# Designing an antibody Fv against a LysM domain-containing protein

Our target is a LysM domain-containing protein from Ophiocordyceps australis.

Target sequence: MRVISFLLGVAALGSAAPSAPKPLATLYTVRNYDGDAFPMYESGKCVDLPTLFSHNIESINLAKGVKCRLYYVPKCVPVDYYNEFTKNETFIDNPVWEAARCYSS

Starting heavy (HC) and light (LC) chains, each numbered sequentially: VH: EVKLVESGGGLVQPGGSRKLSCAASGFTVKKYIMAWVRQAPGKGPEWVAFIFENAKHTYYADTVTGRFTISRENAKNTLYLEMSSLRSEDTAMYYCARGDKKKSYIGVFGYWGQGTSVTVSS VL: DVVMTQTPLSLPVSLGDQASISCRSSQSVVDSEGITYLHWYLQKPGQSPKLLIYKVSNRFSGVPDRFSGSGSGTDFTLKISRVEAEDLGVYFCSQTYRFLGTFGGGTKLEIK

Structure prediction before any mutation:
Amino acid sequence: MRVISFLLGVAALGSAAPSAPKPLATLYTVRNYDGDAFPMYESGKCVDLPTLFSHNIESINLAKGVKCRLYYVPKCVPVDYYNEFTKNETFIDNPVWEAARCYSS
Amino acid sequence: EVKLVESGGGLVQPGGSRKLSCAASGFTVKKYIMAWVRQAPGKGPEWVAFIFENAKHTYYADTVTGRFTISRENAKNTLYLEMSSLRSEDTAMYYCARGDKKKSYIGVFGYWGQGTSVTVSS
Amino acid sequence: DVVMTQTPLSLPVSLGDQASISCRSSQSVVDSEGITYLHWYLQKPGQSPKLLIYKVSNRFSGVPDRFSGSGSGTDFTLKISRVEAEDLGVYFCSQTYRFLGTFGGGTKLEIK
Repeated sequence: MRVISFLLGVAALGSAAPSAPKPLATLYTVRNYDGDAFPMYESGKCVDLPTLFSHNIESINLAKGVKCRLYYVPKCVPVDYYNEFTKNETFIDNPVWEAARCYSS
Repeated sequence: EVKLVESGGGLVQPGGSRKLSCAASGFTVKKYIMAWVRQAPGKGPEWVAFIFENAKHTYYADTVTGRFTISRENAKNTLYLEMSSLRSEDTAMYYCARGDKKKSYIGVFGYWGQGTSVTVSS
Repeated sequence: DVVMTQTPLSLPVSLGDQASISCRSSQSVVDSEGITYLHWYLQKPGQSPKLLIYKVSNRFSGVPDRFSGSGSGTDFTLKISRVEAEDLGVYFCSQTYRFLGTFGGGTKLEIK
């Protein structure tokens, strides 16, 4: 998985590929945090799931105090229509989501 | 050409049951978000139920939860609404509608059928 | 539920007139990125509603450019620059920001 960093500390090196910051959460395509990984970095930001992850999130690893809302259609609307996760999930047997928004504590 | 044709309406007594059908052509129903929407005489439309590409993913208006069931039969390219414990408030024209995942939101449906009327009267 | 209130309930016009229809939502239908989930439908006599405009101002496929939508927050307007006979019917606004989406009660556009 290629990871894109938002750390301010990497700006001094110009085009260097920075180390990834610690994500708020990681969404996985296979149970037990396996398969392809989709990291979530920005609190409160709606992120549409790429095709590989659409309807295909089978496990979720959350950083301490993080919650994530998974939405049934892109753009995280309707805003009150989601499944909320506040603990790690080692297996989700019917993933149906198209977008996610996570919140730090 | 996208076409949706509802059938199965009619007069029914309170407490009765009905099963509405929506025959689809010009597209494959399982590839789209599908919905039933109703319109009481002189009133605005009201969303009733949604079914997603994953047919286990269904949702209902509070006013019909526990009484209505949306389903589809992929082999016949047909959407259904099973209605039970019907009340006078369920009297309406019932439309099926096709959404589009590319439009990115539930409830914006560009294609509607012509409707089938359900009248609940004692 | 988000209540959608339309005014006027009836709008008599002559062909060729400009028409203006208002819609007010009981709550904001705008997301944190400024996207507004307010849509317009036209229901011609004896027909089902047809999508006309989505997300305030985007015309659906086949909709003539004499239709335009505007507004922000909770106040929205549909305008028809020159009314034609095919434009007559009942116009509904709807919101899809909160589940389930809701429709206004309608505005009937009719000939004087």

Every structure and binding change here is a computer prediction, not an observation.

## The light-chain loops

Round one makes two changes, LC Ser32Asp and LC Phe99Met, to a starting design that the model cannot place reliably on the target. Per the model, the pair probably enhances recognition, and it becomes the current lead. LC Asp32 forms a salt bridge with the target's Arg101. LC Met99 rests against target Pro78 and Tyr81, with a backbone hydrogen bond to Asp80. Charge pairing and a flexible nonpolar side chain could both help.

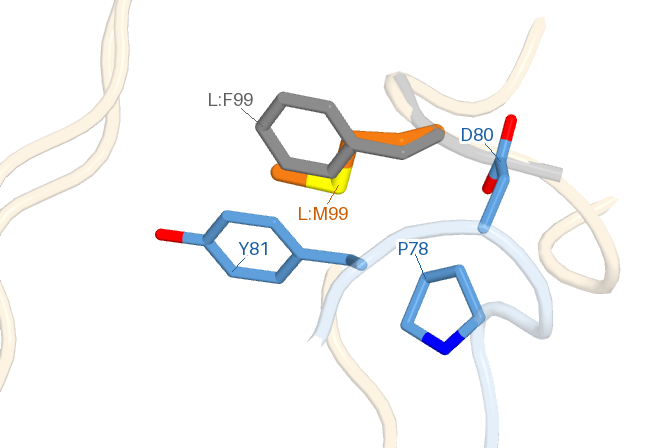
LC Phe99Met beside target Pro78, Asp80 and Tyr81, with the old side chain gray, the new one orange and target residues blue. In every panel, a dashed line is a polar contact in that particular model; some don't hold up in repeat predictions, and the text doesn't count them.

Round two revisits those same contacts with LC Asp32Ala and LC Met99Glu. Predicted affinity falls far below the current lead, and no reliable pose remains. Alanine cannot make the salt bridge, and glutamate would put a negative charge near target Asp80.

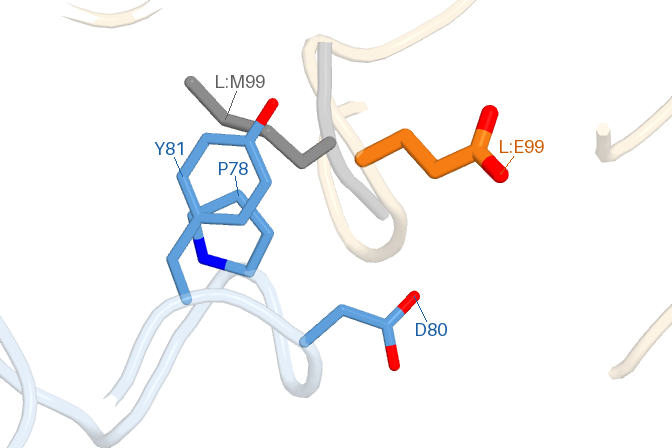
LC Met99Glu with target Pro78, Asp80 and Tyr81.

Next come LC Asp31Leu and LC Thr96Gln. The aspartate has no stable contact, and the threonine only grazes target Pro78. As modeled, the pair appears to impair binding severely, leaving the pose uncertain. The old contacts do not explain why.

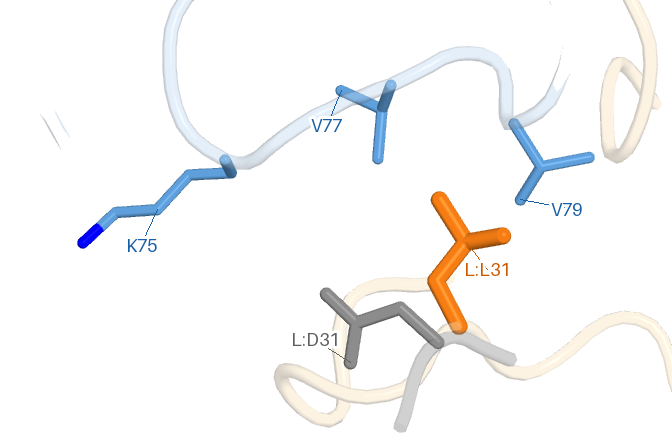
LC Asp31Leu with target Lys75, Val77 and Val79.

## The heavy chain and the target's tyrosines

Round four combines HC Glu53Met, HC His57Tyr and LC Met99Ile. HC Glu53 has no lasting contact, HC His57 lies against target Tyr72 and hydrogen-bonds to Tyr81, and LC Met99 sits on Pro78 and Tyr81. The predicted binding call is a loss, with no dependable pose. A larger ring or a branched side chain may fit poorly around target Tyr81.

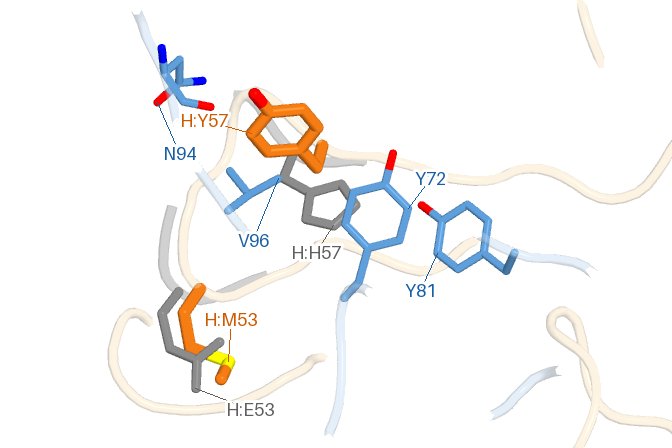
HC His57Tyr and HC Glu53Met, laid onto the earlier pose, with target Tyr72, Tyr81, Asn94 and Val96.

Round five tries HC Phe52Tyr and HC Ile106Ala. Both original residues touch target Tyr81, and the isoleucine also covers Val73 and Pro78. The model says recognition probably suffers, and it cannot settle on a pose. Alanine likely leaves that nonpolar patch uncovered, though the added hydroxyl could also matter.

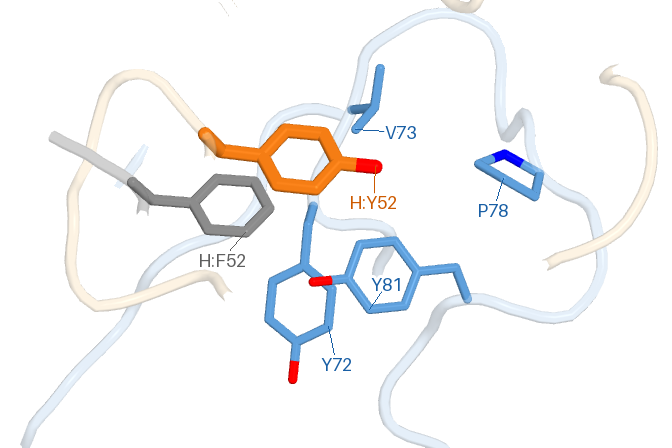
HC Phe52Tyr with target Tyr72, Val73, Pro78 and Tyr81.

## The target loop from Val73 to Pro78

Round six brings HC Ser104Gly, HC Ile106Phe and LC Asp31Gly. The serine brushes target Pro74, the isoleucine covers the patch we just met, and the aspartate has no regular partner. Predicted affinity improves greatly, and all three changes enter the current lead.

HC Phe106 keeps target Val73 and Pro78 and trades Tyr81 for Val77. HC Gly104 skims target Lys75, while LC Gly31 makes no steady contact. Elsewhere, HC Lys103, LC Asp32 and LC Glu33 gain packing against target Pro74, Cys46 and Lys75, respectively, and LC Tyr97 leaves Val77. The broad ring plausibly suits this nonpolar surface, but the glycines may also help the loops settle.

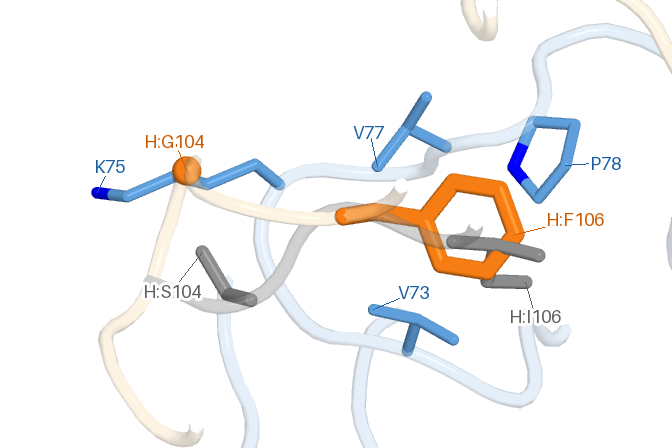
HC Ile106Phe and HC Ser104Gly with target Val73, Lys75, Val77 and Pro78, the old binder laid onto the new pose.

Now take HC Lys56Arg and LC Glu33Met. The lysine hardly reaches target Asn94, while the glutamate forms a salt bridge with Lys75. In the model, binding appears much weaker. HC Arg56 gains a hydrogen bond to target Asn94, but LC Met33 only grazes Lys75, and HC Phe52 loses Tyr72. The lost charge pair may outweigh the new bond.

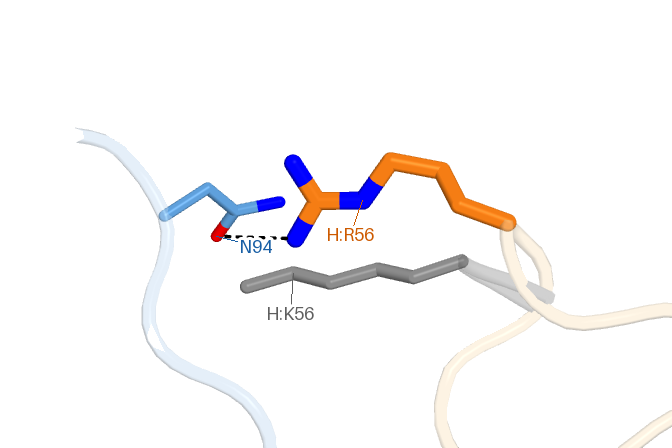
HC Lys56Arg with target Asn94, the old binder laid onto the new pose.

Round eight pairs HC Lys103Asn with HC Phe106Leu. The lysine bridges to target Asp48 and lies along Pro74 and Lys75; the phenylalanine covers Val73, Val77 and Pro78. The computed call is a large loss. HC Asn103 holds no steady contact, and HC Leu106 gives up Val77. New contacts, including HC Asn54 to target Asn94, do not compensate. Losing charge and reach together is the likely cost.

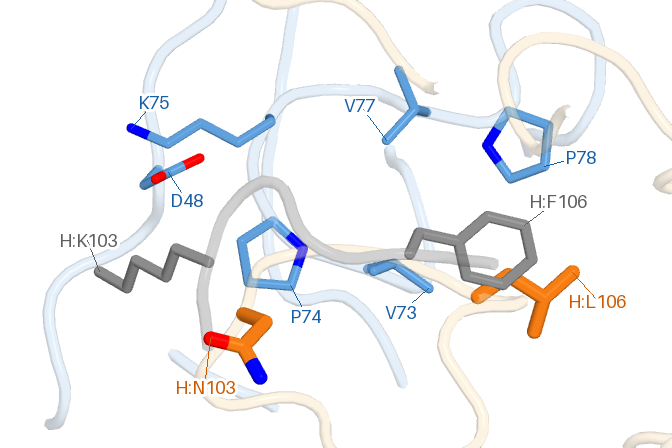
HC Phe106Leu and HC Lys103Asn with target Asp48, Val73, Pro74, Lys75, Val77 and Pro78.

## Around the target's Val77, Val79 and Tyr81

Round nine replaces two tyrosines, through HC Tyr59Ile and LC Tyr37Asn. They rest on target Tyr81 and Val77, respectively. According to the model, recognition is probably badly impaired. HC Ile59 still meets Tyr81, but LC Asn37 scarcely reaches Val77, so suspicion falls on the short, polar asparagine.

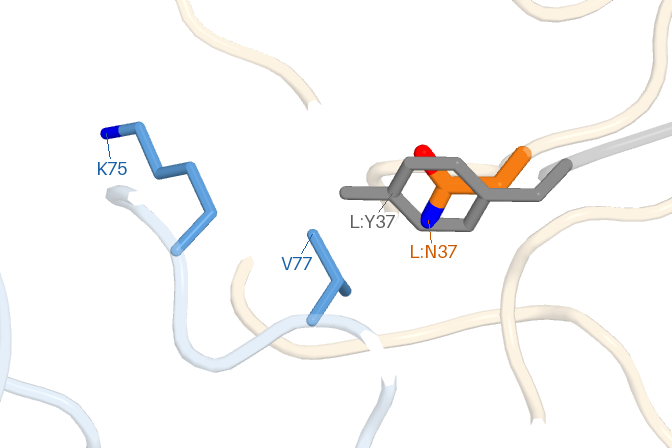
LC Tyr37Asn with target Lys75 and Val77.

In round ten we have LC Tyr97Asp and LC Arg98Val. Both old residues lie against target Val79, and the tyrosine also hydrogen-bonds to it, backbone to backbone. Expected affinity drops steeply, and no trustworthy pose emerges. Shorter side chains may cover the valine poorly, and aspartate could be repelled by the neighboring target Asp80.

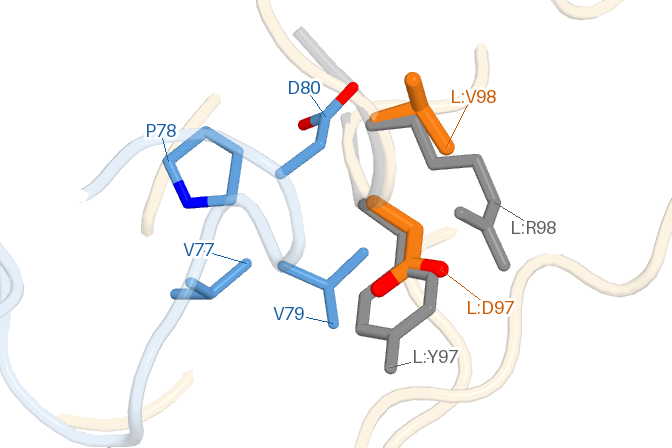
LC Tyr97Asp and LC Arg98Val, laid onto the earlier pose, with target Val77, Pro78, Val79 and Asp80.

Round eleven combines HC Thr58Asp, HC Tyr59Phe and LC Tyr37Arg. The threonine brushes target Tyr81, and the tyrosines sit on Tyr81 and Val77 as before. Modeled binding appears far weaker, without a clear pose. Arginine may be a poor partner for a valine, though the other changes could contribute.

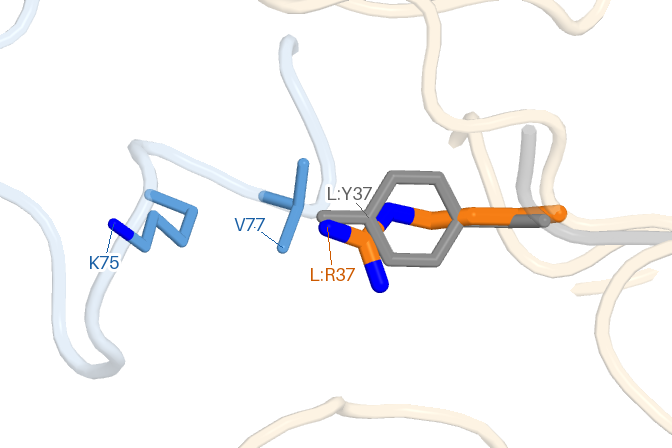
LC Tyr37Arg with target Lys75 and Val77.

Round twelve introduces HC Phe106Ser and LC Thr96Ser. The ring covers target Val73, Val77 and Pro78, and the threonine lightly touches the latter two. The prediction comes out as a loss. HC Ser106 has no stable contact, and LC Ser96 just brushes Pro78. HC Lys102 picks up a salt bridge to target Glu98 and HC Tyr105 reaches Val73, perhaps partly offsetting the missing ring.

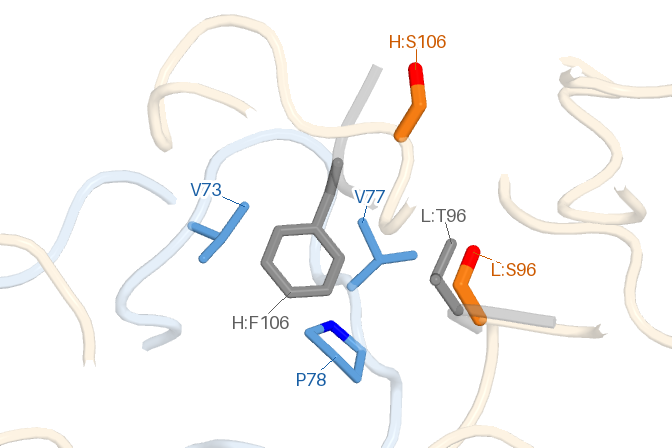
HC Phe106Ser and LC Thr96Ser with target Val73, Val77 and Pro78.

## CDR-H2 and the surrounding loops

Round thirteen makes HC His57Phe, HC Gly104Leu and LC Arg98Lys. The histidine touches target Tyr72 and Tyr81, hydrogen-bonding to the latter; the glycine skims Lys75, and the arginine lies on Val79. The model suggests recognition is probably much poorer. HC Phe57 now meets target Tyr72 and Val96, HC Leu104 meets Pro74, and LC Lys98 shifts to Asp80. Phenylalanine cannot supply histidine's hydrogen bond, which is one plausible cause.

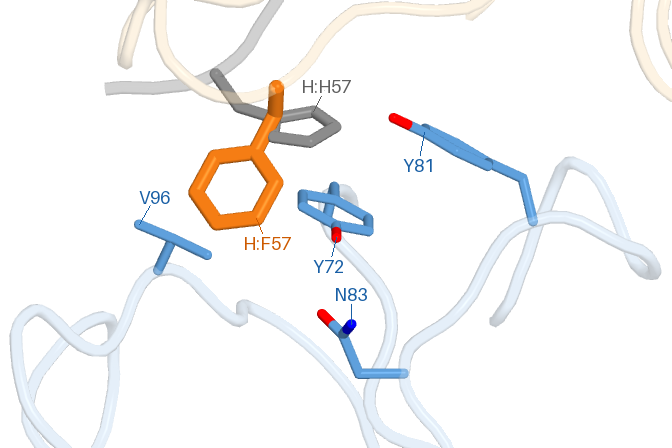
HC His57Phe with target Tyr72, Tyr81, Asn83 and Val96.

Round fourteen combines HC His57Tyr, LC Asp32Glu and LC Glu33Leu. Alongside the histidine's contacts, these changes involve the salt bridges from LC Asp32 to target Arg101 and from LC Glu33 to Lys75. Predicted affinity declines sharply, and the pose becomes uncertain. Leucine removes one charge pair, glutamate may misalign the other, and tyrosine may crowd the histidine's site.

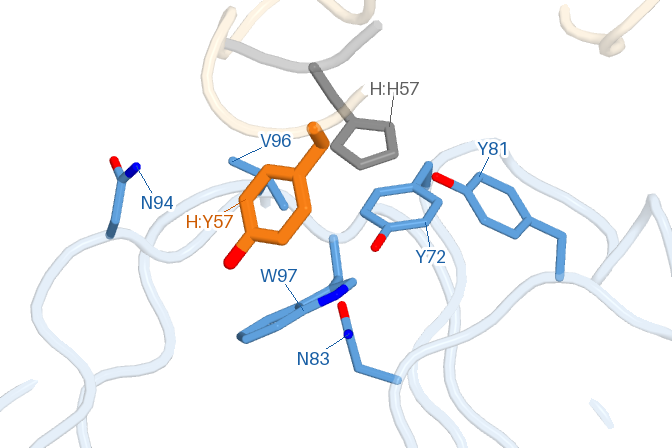
HC His57Tyr with target Tyr72, Tyr81, Asn83, Asn94, Val96 and Trp97.

Round fifteen tries HC Ile33Leu and HC Tyr59Glu, where the old residues graze target Val73 and rest on Tyr81, respectively. Modeled binding appears essentially unaffected, so we keep the current lead. HC Leu33 has no steady contact, but HC Glu59 still lies against Tyr81. This position seems tolerant, which points further toward LC Tyr37 in rounds nine and eleven.

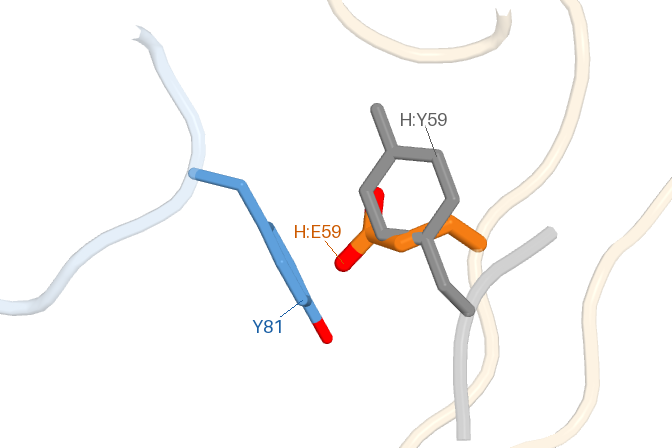
HC Tyr59Glu with target Tyr81.

Round sixteen makes HC Gly104Ala and LC Leu100Pro. The glycine only skims target Lys75, and the leucine has no lasting contact. The predicted call is a gain, and both changes join the current lead. Neither new residue steadily touches the target. Instead, HC Asn54 hydrogen-bonds to target Asn94, HC His57 trades packing on Tyr81 for Val96, and HC Lys103 replaces HC Phe52 against Val73. HC Glu53 also loses an unfavorable approach to target Glu98. Both changes restrict the backbone, so they may act through loop shape.

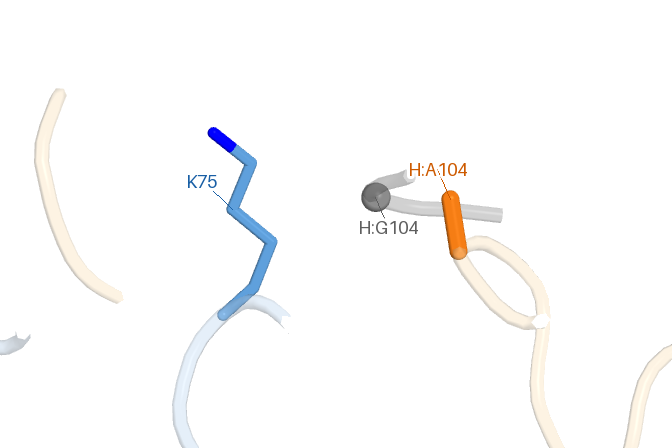
HC Gly104Ala with target Lys75.

## What this target wants

The best design is the one from round sixteen, with a confidently modeled interface and predicted binding far above the start. It carries HC Ala104 and Phe106, and LC Gly31, Asp32, Met99 and Pro100.

Its sequence is: VH: EVKLVESGGGLVQPGGSRKLSCAASGFTVKKYIMAWVRQAPGKGPEWVAFIFENAKHTYYADTVTGRFTISRENAKNTLYLEMSSLRSEDTAMYYCARGDKKKAYFGVFGYWGQGTSVTVSS VL: DVVMTQTPLSLPVSLGDQASISCRSSQSVVGDEGITYLHWYLQKPGQSPKLLIYKVSNRFSGVPDRFSGSGSGTDFTLKISRVEAEDLGVYFCSQTYRMPGTFGGGTKLEIK

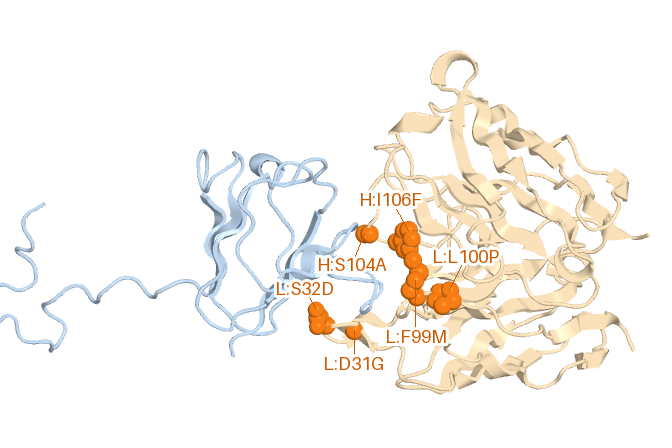
The whole final complex, with the target pale blue, the binder pale orange and side chains that differ from the start as orange spheres.

Since every round combines changes, preferences at single positions are inferences. The predictions favor broad nonpolar cover of the target's stretch from Val73 to Tyr81: HC Phe106 on Val73 and Pro78, LC Tyr37 on Val77, LC Tyr97 and the long LC Arg98 on Val79, and flexible LC Met99 on Pro78 and Tyr81. Next door, they favor HC Phe52 against target Tyr72 and Tyr81, and HC His57, which both packs and hydrogen-bonds. HC Asn54 and Lys56 meet target Asn94.

They also favor complementary charges, with LC Asp32 facing target Arg101 and HC Lys103 facing an acid, ultimately Glu98. LC Glu33 seems worth keeping, although its bridge to target Lys75 is not among the final contacts.

Small residues at HC 104 and LC 31, and proline at LC 100, accompany predicted gains, while HC 59 looks permissive. The predictions argue against shrinking HC Phe106, replacing HC His57 with larger rings, removing paired charges, or trading the light chain's contacting tyrosines for short polar or charged residues.